Side-chain changes in a minibinder against integration host factor subunit beta

The surface this binder covers on integration host factor subunit beta runs along two helices and onto neighboring strands. Much of it is hydrophobic, made of isoleucine, methionine and phenylalanine side chains, with polar residues scattered alongside. The binder is a 66-residue protein with three helices.

Target sequence: MTKSELVELIASKQTQLSVKDVELAVKSIIEHMSQSLADGQRIEIRGFGSFSLHHRAARTGRNPKTGDAVQLPAKFVPHFKPGKELREQVNDSMKKGF

Starting binder sequence: GSSEEAAARFKEGFREAYRVVDRALRKAGLSAPERRRRLKEFREKVYKGLGMPLSPEQAAAFMDLL

Modelled complex:
């Protein structure tokens, strides 16, 4: 999912939020996440898990039918793995509630 | 940076985003309960879009870390 796709999805479901405000919020998450990830590295969050994000920078491609230049947005391929502590916390809550 | 600095930077991105959303909802005149509900909906869509399909319990745990 691209940044633009995420912004559009959220803004279409949240009419109280302007597209500009959603864009600012999503931009903050994505920019901080990109700064936290080096090439191929992951973010380890104590008590929660790890998060990996492969970032493809925005680039110019081509429309294969016309040959016209097309702007291809930056793309993220996220992967989250919950840590042992988080898994144990959820399991304890489920046991308590049956 | 170090792995702790990277984690802090990652979490700050969510904190700032949630502040932006809460500010916008306040400007729209929503009550505190309505803002909490809308912000929760925002967080859920973000988690799903980032490949973090958290259960309600996992989402609460993440909020406790922020």
């Amino acid at each position: 999912m691209t940044k633009s796709e995420l912004v559009e999805l959220i803004a279409s479901k949240q009419t109280q939020l302007s597209v500009k405000d959603v864009e600012l919020a999503v931009k903050s998450i994505i920019e901080h996440m990109s700064q936290s990830l080096a090439d191929g590295q992951r973010i380890e969050i104590r008590g929660f898990g790890s998060f990996s994000l492969h970032h493809r920078a925005a680039r110019t491609g081509r429309n294969p039918k016309t040959g016209d230049a097309v702007q291809l947005p930056a793309k993220f391929v996220p992967h989250f793995k919950p840590g042992k502590e988080l898994r144990e916390q959820v399991n304890d809550s489920m046991k308590k509630g049956f | 940076g170090s792995s702790e600095e990277a984690a802090a930077r990652f979490k700050e991105g969510f904190r700032e985003a949630y502040r932006v959303v809460d500010r916008a909802l306040r400007k729209a005149g929503l009550s505190a309960p309505e803002r909490r509900r809308r912000l929760k909906e925002f967080r859920e869509k973000v988690y799903k879009g980032l490949g973090m399909p958290l259960s309600p319990e996992q989402a609460a745990a993440f909020m406790d870390l922020l």

All structures and effects described here are predicted rather than measured, and real binding may differ. Each mutant is built from, and compared with, the parent sequence, meaning the best design so far.

Glu41His changes a residue in the binder's second helix that only grazes target Gln14. Set against the parent sequence, the mutant is predicted to bind about the same. Histidine also just brushes Gln14, while binder Lys45 loses its contact with target Lys13. Position 41 probably contributes little with either side chain, and glutamate stays.

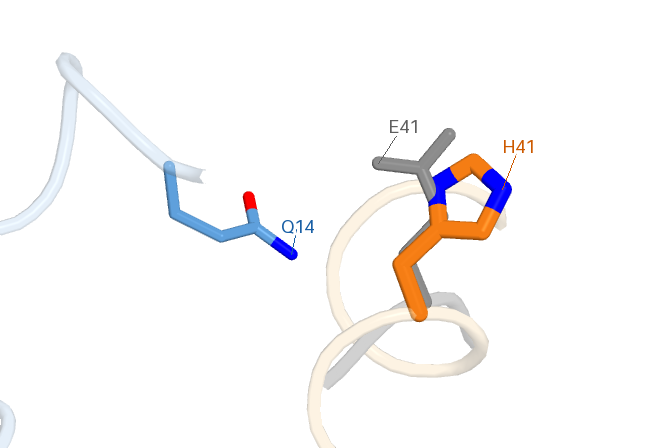
Glu41His beside target Gln14, with the old side chain in gray, the new one in orange and target residues in blue. In every panel, a dashed line is a polar contact in that particular model; some don't hold up in repeat predictions, and the text doesn't count them.

Phe10His alters a first-helix ring that nestles among target Met33, Ile43, Ile45 and Phe51, at a position that also makes a backbone hydrogen bond to target Ser36. I'd call it a heavy loss for predicted binding, and no reliable complex emerges. Histidine is smaller and more polar, so it likely fills this oily pocket poorly.

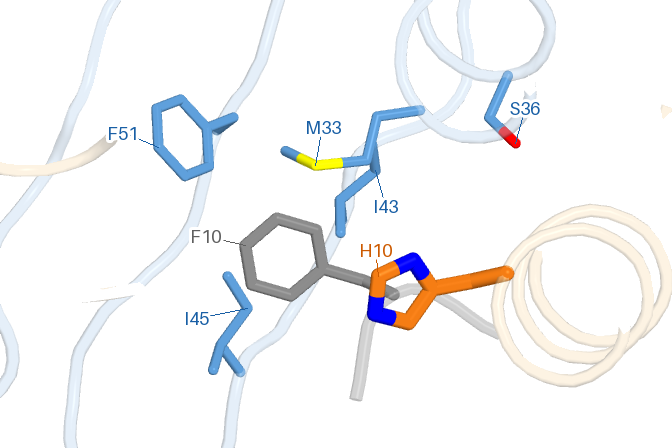
Phe10His with target Met33, Ser36, Ile43, Ile45 and Phe51.

Ala17Lys replaces a first-helix methyl group lying against target Ala25 and Ile29. For this mutant, expected affinity falls sharply, and the binder cannot be placed with confidence. A long, charged side chain probably has no room where the helices approach so closely.

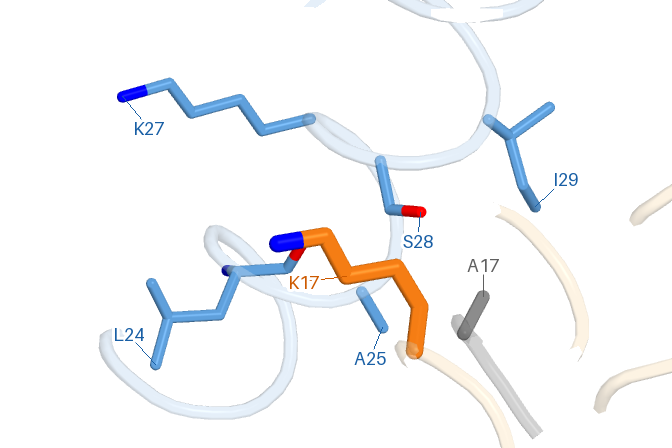
Ala17Lys overlaid on the parent's pose, with target Ala25, Ser28 and Ile29.

Phe62Leu changes a third-helix residue that rests on target Phe48. On evaluation, this binder is predicted to bind far more weakly than the parent sequence. Its contacts are uncertain, but since leucine is also hydrophobic, the size or flat face of the ring seems to matter.

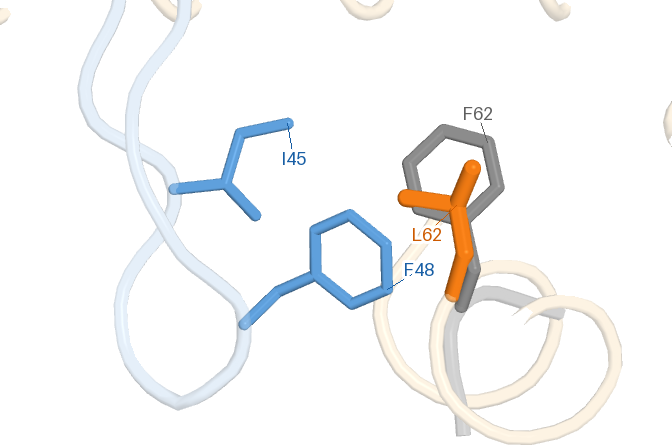
Phe62Leu with target Ile45 and Phe48.

Leu65Ser, one turn further along, replaces another side chain touching target Phe48. The modelled interaction is essentially undisturbed. Serine gives up that contact and only skims target Ile45, which suggests that packing so near the binder's end is dispensable. The parent sequence keeps leucine.

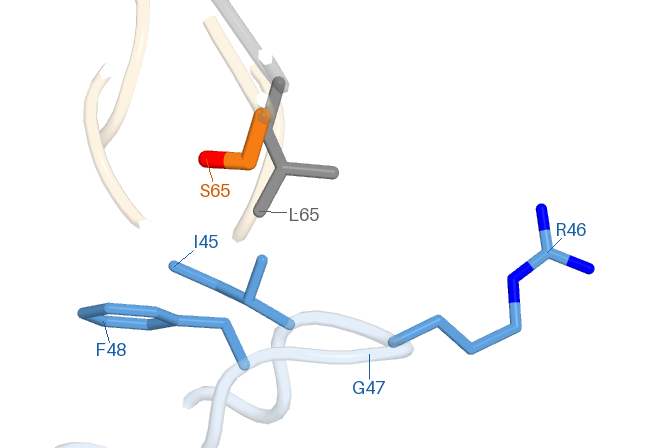
Leu65Ser with target Ile45, Arg46, Gly47 and Phe48.

Phe62Ile puts a branched side chain in place of the binder ring that meets target Phe48. Versus the parent sequence, the mutant is expected to bind much more weakly, and it has no dependable bound arrangement. With leucine and isoleucine both falling short, contact between aromatic rings is the likely requirement.

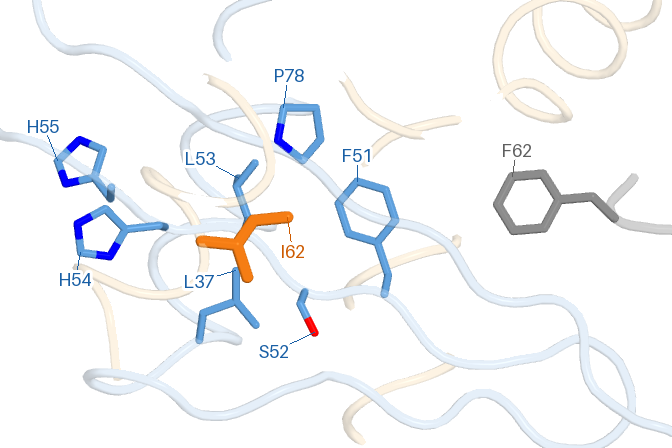
Phe62Ile overlaid on the parent's pose, with target residues including Leu37, Phe51 and Pro78.

Phe14Asp exchanges a first-helix ring lying on target Ile29 for a short acid. I'd count this a large predicted setback, with no trustworthy complex to inspect. The mutation probably both removes hydrophobic packing and forces a charge against a nonpolar surface.

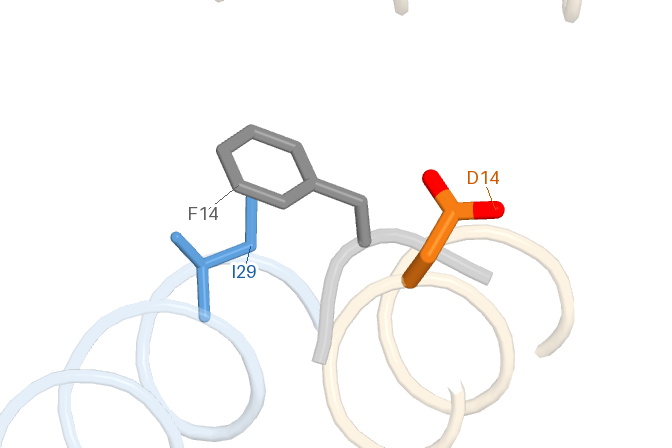
Phe14Asp overlaid on the parent's pose, with target Ile29.

Ala7Thr enlarges a first-helix residue in faint contact with target Ile43, Glu44 and Ile45. Computed affinity stays about level. Threonine leans on Ile43 and hydrogen bonds to the backbone of Glu44, and binder Leu65 reaches target Ile45. These additions bring no evident benefit, perhaps because the new bond merely replaces one to water. Alanine stays.

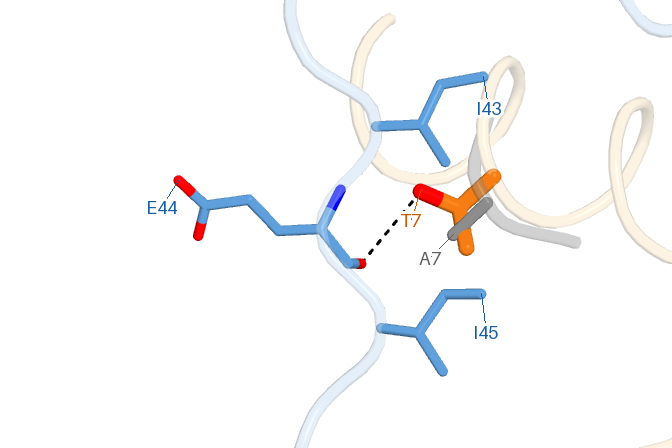
Ala7Thr with target Ile43, Glu44 and Ile45.

Ala24Trp places the largest side chain late in the first helix, where alanine touches target Asp21. This binder is predicted to hold the target far more weakly than its parent does. Its placement is unresolved, though the bulky ring plausibly crowds Asp21 and the nearby target loop.

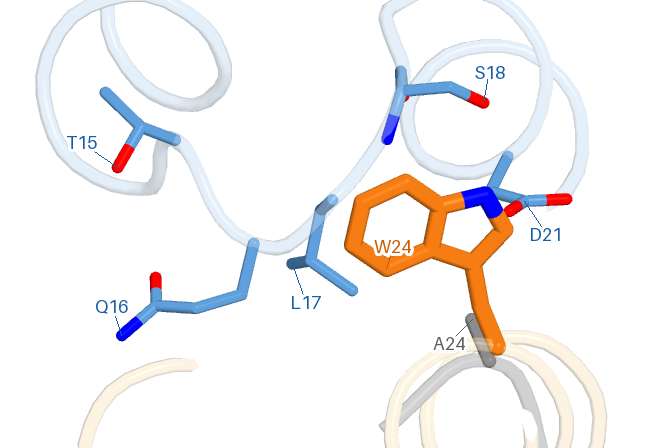
Ala24Trp overlaid on the parent's pose, with target Gln16, Leu17 and Asp21.

Phe10Lys puts a flexible, charged chain where the binder's ring meets target Met33, Ile43, Ile45 and Phe51. With this mutation, the modelled interaction is badly undermined, leaving no convincing complex. As with histidine, the likely problem is a polar group in a pocket suited to a hydrophobic ring.

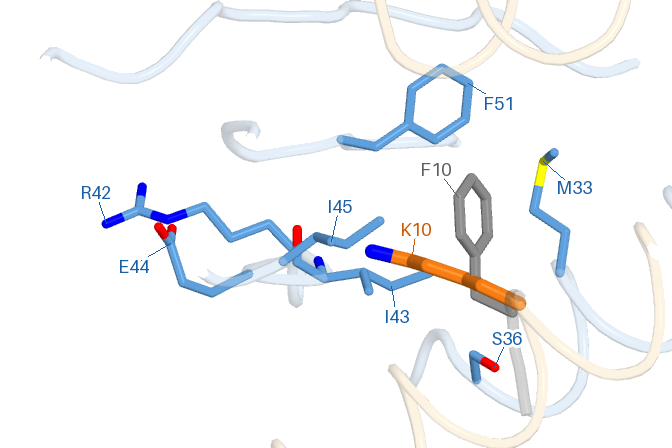
Phe10Lys overlaid on the parent's pose, with target Met33, Ile43, Ile45 and Phe51.

Gly13Tyr adds a side chain at a first-helix position that makes a backbone hydrogen bond to target Ser28. Compared with the parent sequence, predicted binding is far weaker, and the binder finds no reliable seat. Glycine probably permits a close approach that tyrosine blocks. The parent is still the starting sequence.

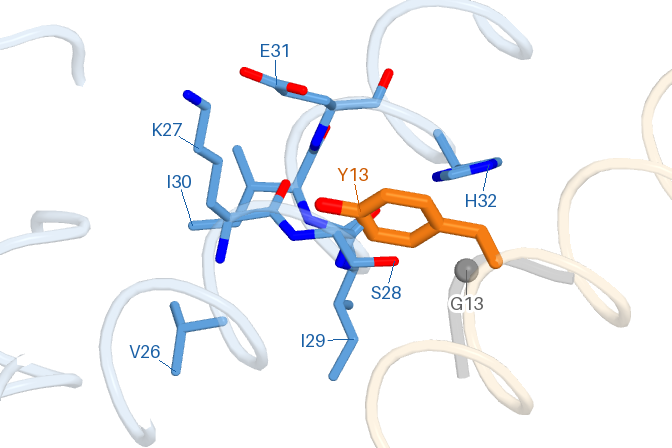
Gly13Tyr overlaid on the parent's pose, with target Ser28, Ile29 and His32.

Arg38His changes a second-helix residue that lies against target Gln14 and shares a backbone hydrogen bond with it. I'd call this a predicted win, and it joins the parent sequence. Histidine keeps the hydrogen bond and rests on target Gln16 instead. Binder Phe42 gains a backbone hydrogen bond to Gln14, and binder Lys45 also bonds to it, although binder Leu50 loses touch with target Met33. The shorter side chain may let the helix settle more favorably around Gln14.

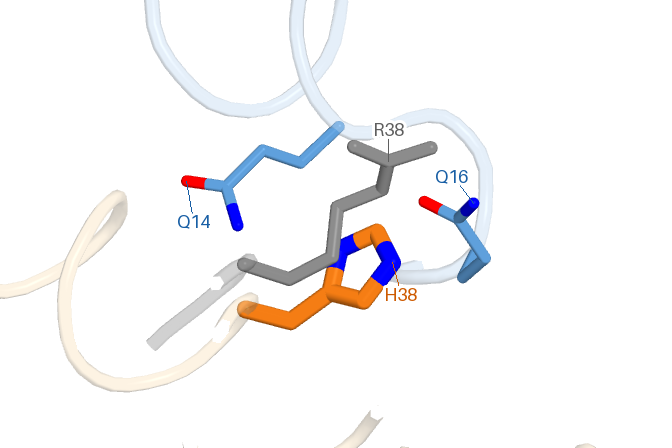
Arg38His with target Gln14 and Gln16.

Arg43Phe replaces a second-helix residue that has no consistent contact with the target. Expected affinity rises, making Arg38His+Arg43Phe the parent sequence. The new ring sits on target Ile29. Binder Phe14, Phe42 and Tyr47 now reach target Met33, Val26 and Phe51, respectively, while binder Ala24 leaves target Asp21 and binder His38 leaves target Gln16. Broader coverage of the hydrophobic surface probably outweighs those losses at its edge.

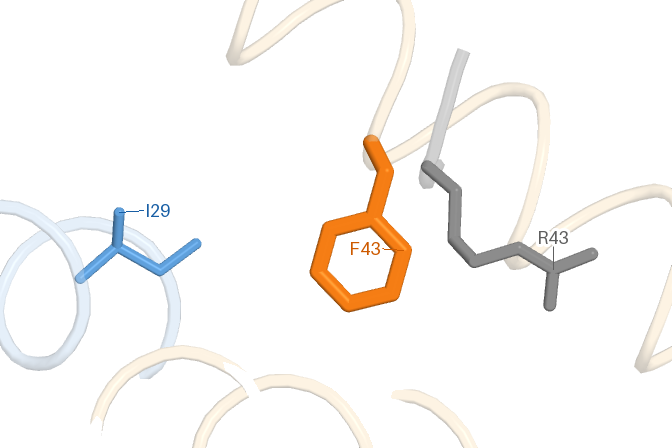
Arg43Phe with target Ile29.

Ala17Lys is now made in this parent sequence, where binder Ala17 still touches target Ala25 and Ile29. The mutant is again predicted to bind far more weakly, with no well-defined complex. The second-helix mutations apparently do nothing to accommodate lysine here, and alanine stays.

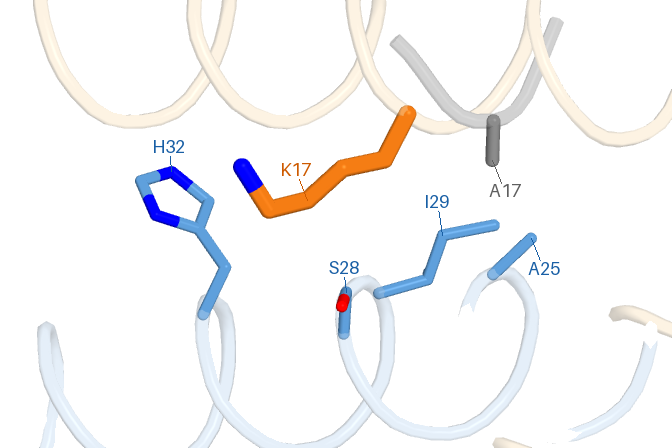
Ala17Lys with target Ala25, Ser28, Ile29 and His32.

Lys45Met removes the charge from a second-helix residue that lies along target Ile10 and Lys13 and hydrogen bonds to target Gln14. The computed interaction is left about as strong as before. Methionine touches the same residues without the hydrogen bond, and binder Phe42 loses its backbone bond to Gln14 and its contact with target Val26. Nonpolar packing may offset these losses. Lysine is retained.

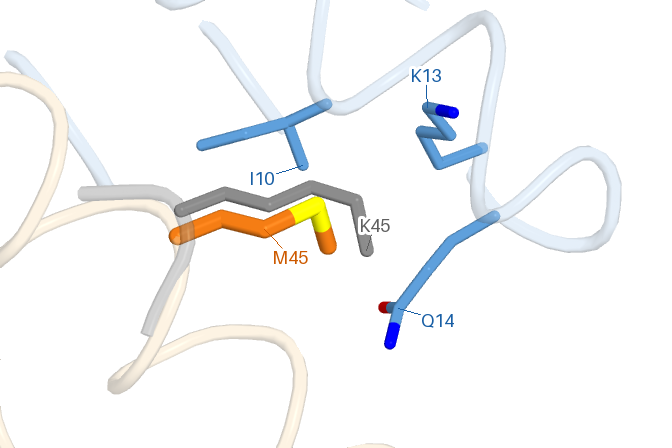
Lys45Met with target Ile10, Lys13 and Gln14.

Lys11Leu changes a first-helix residue resting against target Ile45. Predicted affinity rises relative to the parent sequence, and the mutation is kept. Leucine touches the same residue, so the contacts alone do not explain the gain. Possibly an uncharged side chain covers isoleucine at a lower cost in lost hydration.

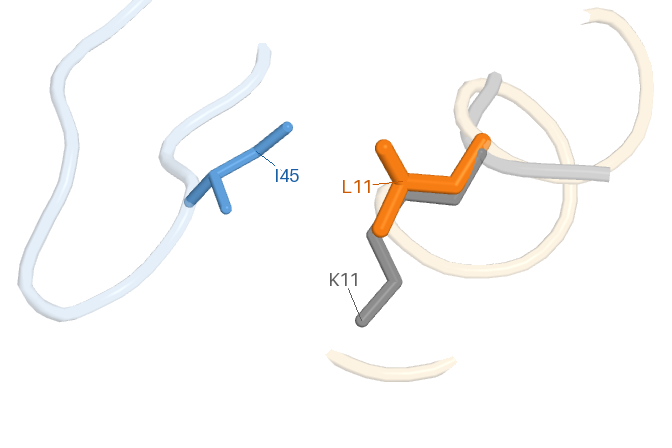
Lys11Leu with target Ile45.

The best design of the series is Lys11Leu+Arg38His+Arg43Phe. It is predicted to bind far better than the starting sequence, and its interface is modelled with confidence.

Final binder sequence: GSSEEAAARFLEGFREAYRVVDRALRKAGLSAPERRRHLKEFFEKVYKGLGMPLSPEQAAAFMDLL

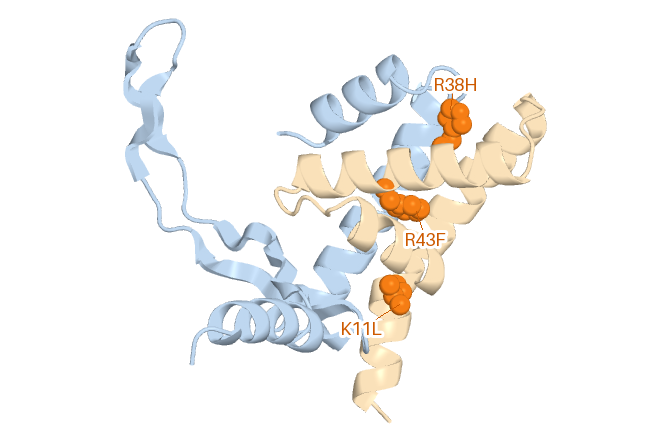
The whole final complex, with the target in pale blue, the binder in pale orange and the Lys11Leu+Arg38His+Arg43Phe side chains as orange spheres.

The predictions favor a binder that covers this target's hydrophobic surface with aromatic rings: Phe10 in the pocket formed by target Met33, Ile43 and Phe51, Phe14 and Phe43 on target Ile29, and Phe62 on target Phe48. They also prefer leucine to lysine at binder position 11, beside target Ile45, and histidine to arginine at binder position 38, where the second helix hydrogen bonds to target Gln14. Binder positions 7, 41, 45 and 65 each tolerate the one alternative tried.

Along the first helix, the predictions favor keeping binder Gly13, Ala17 and Ala24 small. The changes they argue against are long or bulky side chains at those positions, polar or charged replacements for binder Phe10 and Phe14, and aliphatic substitutes for the ring of binder Phe62.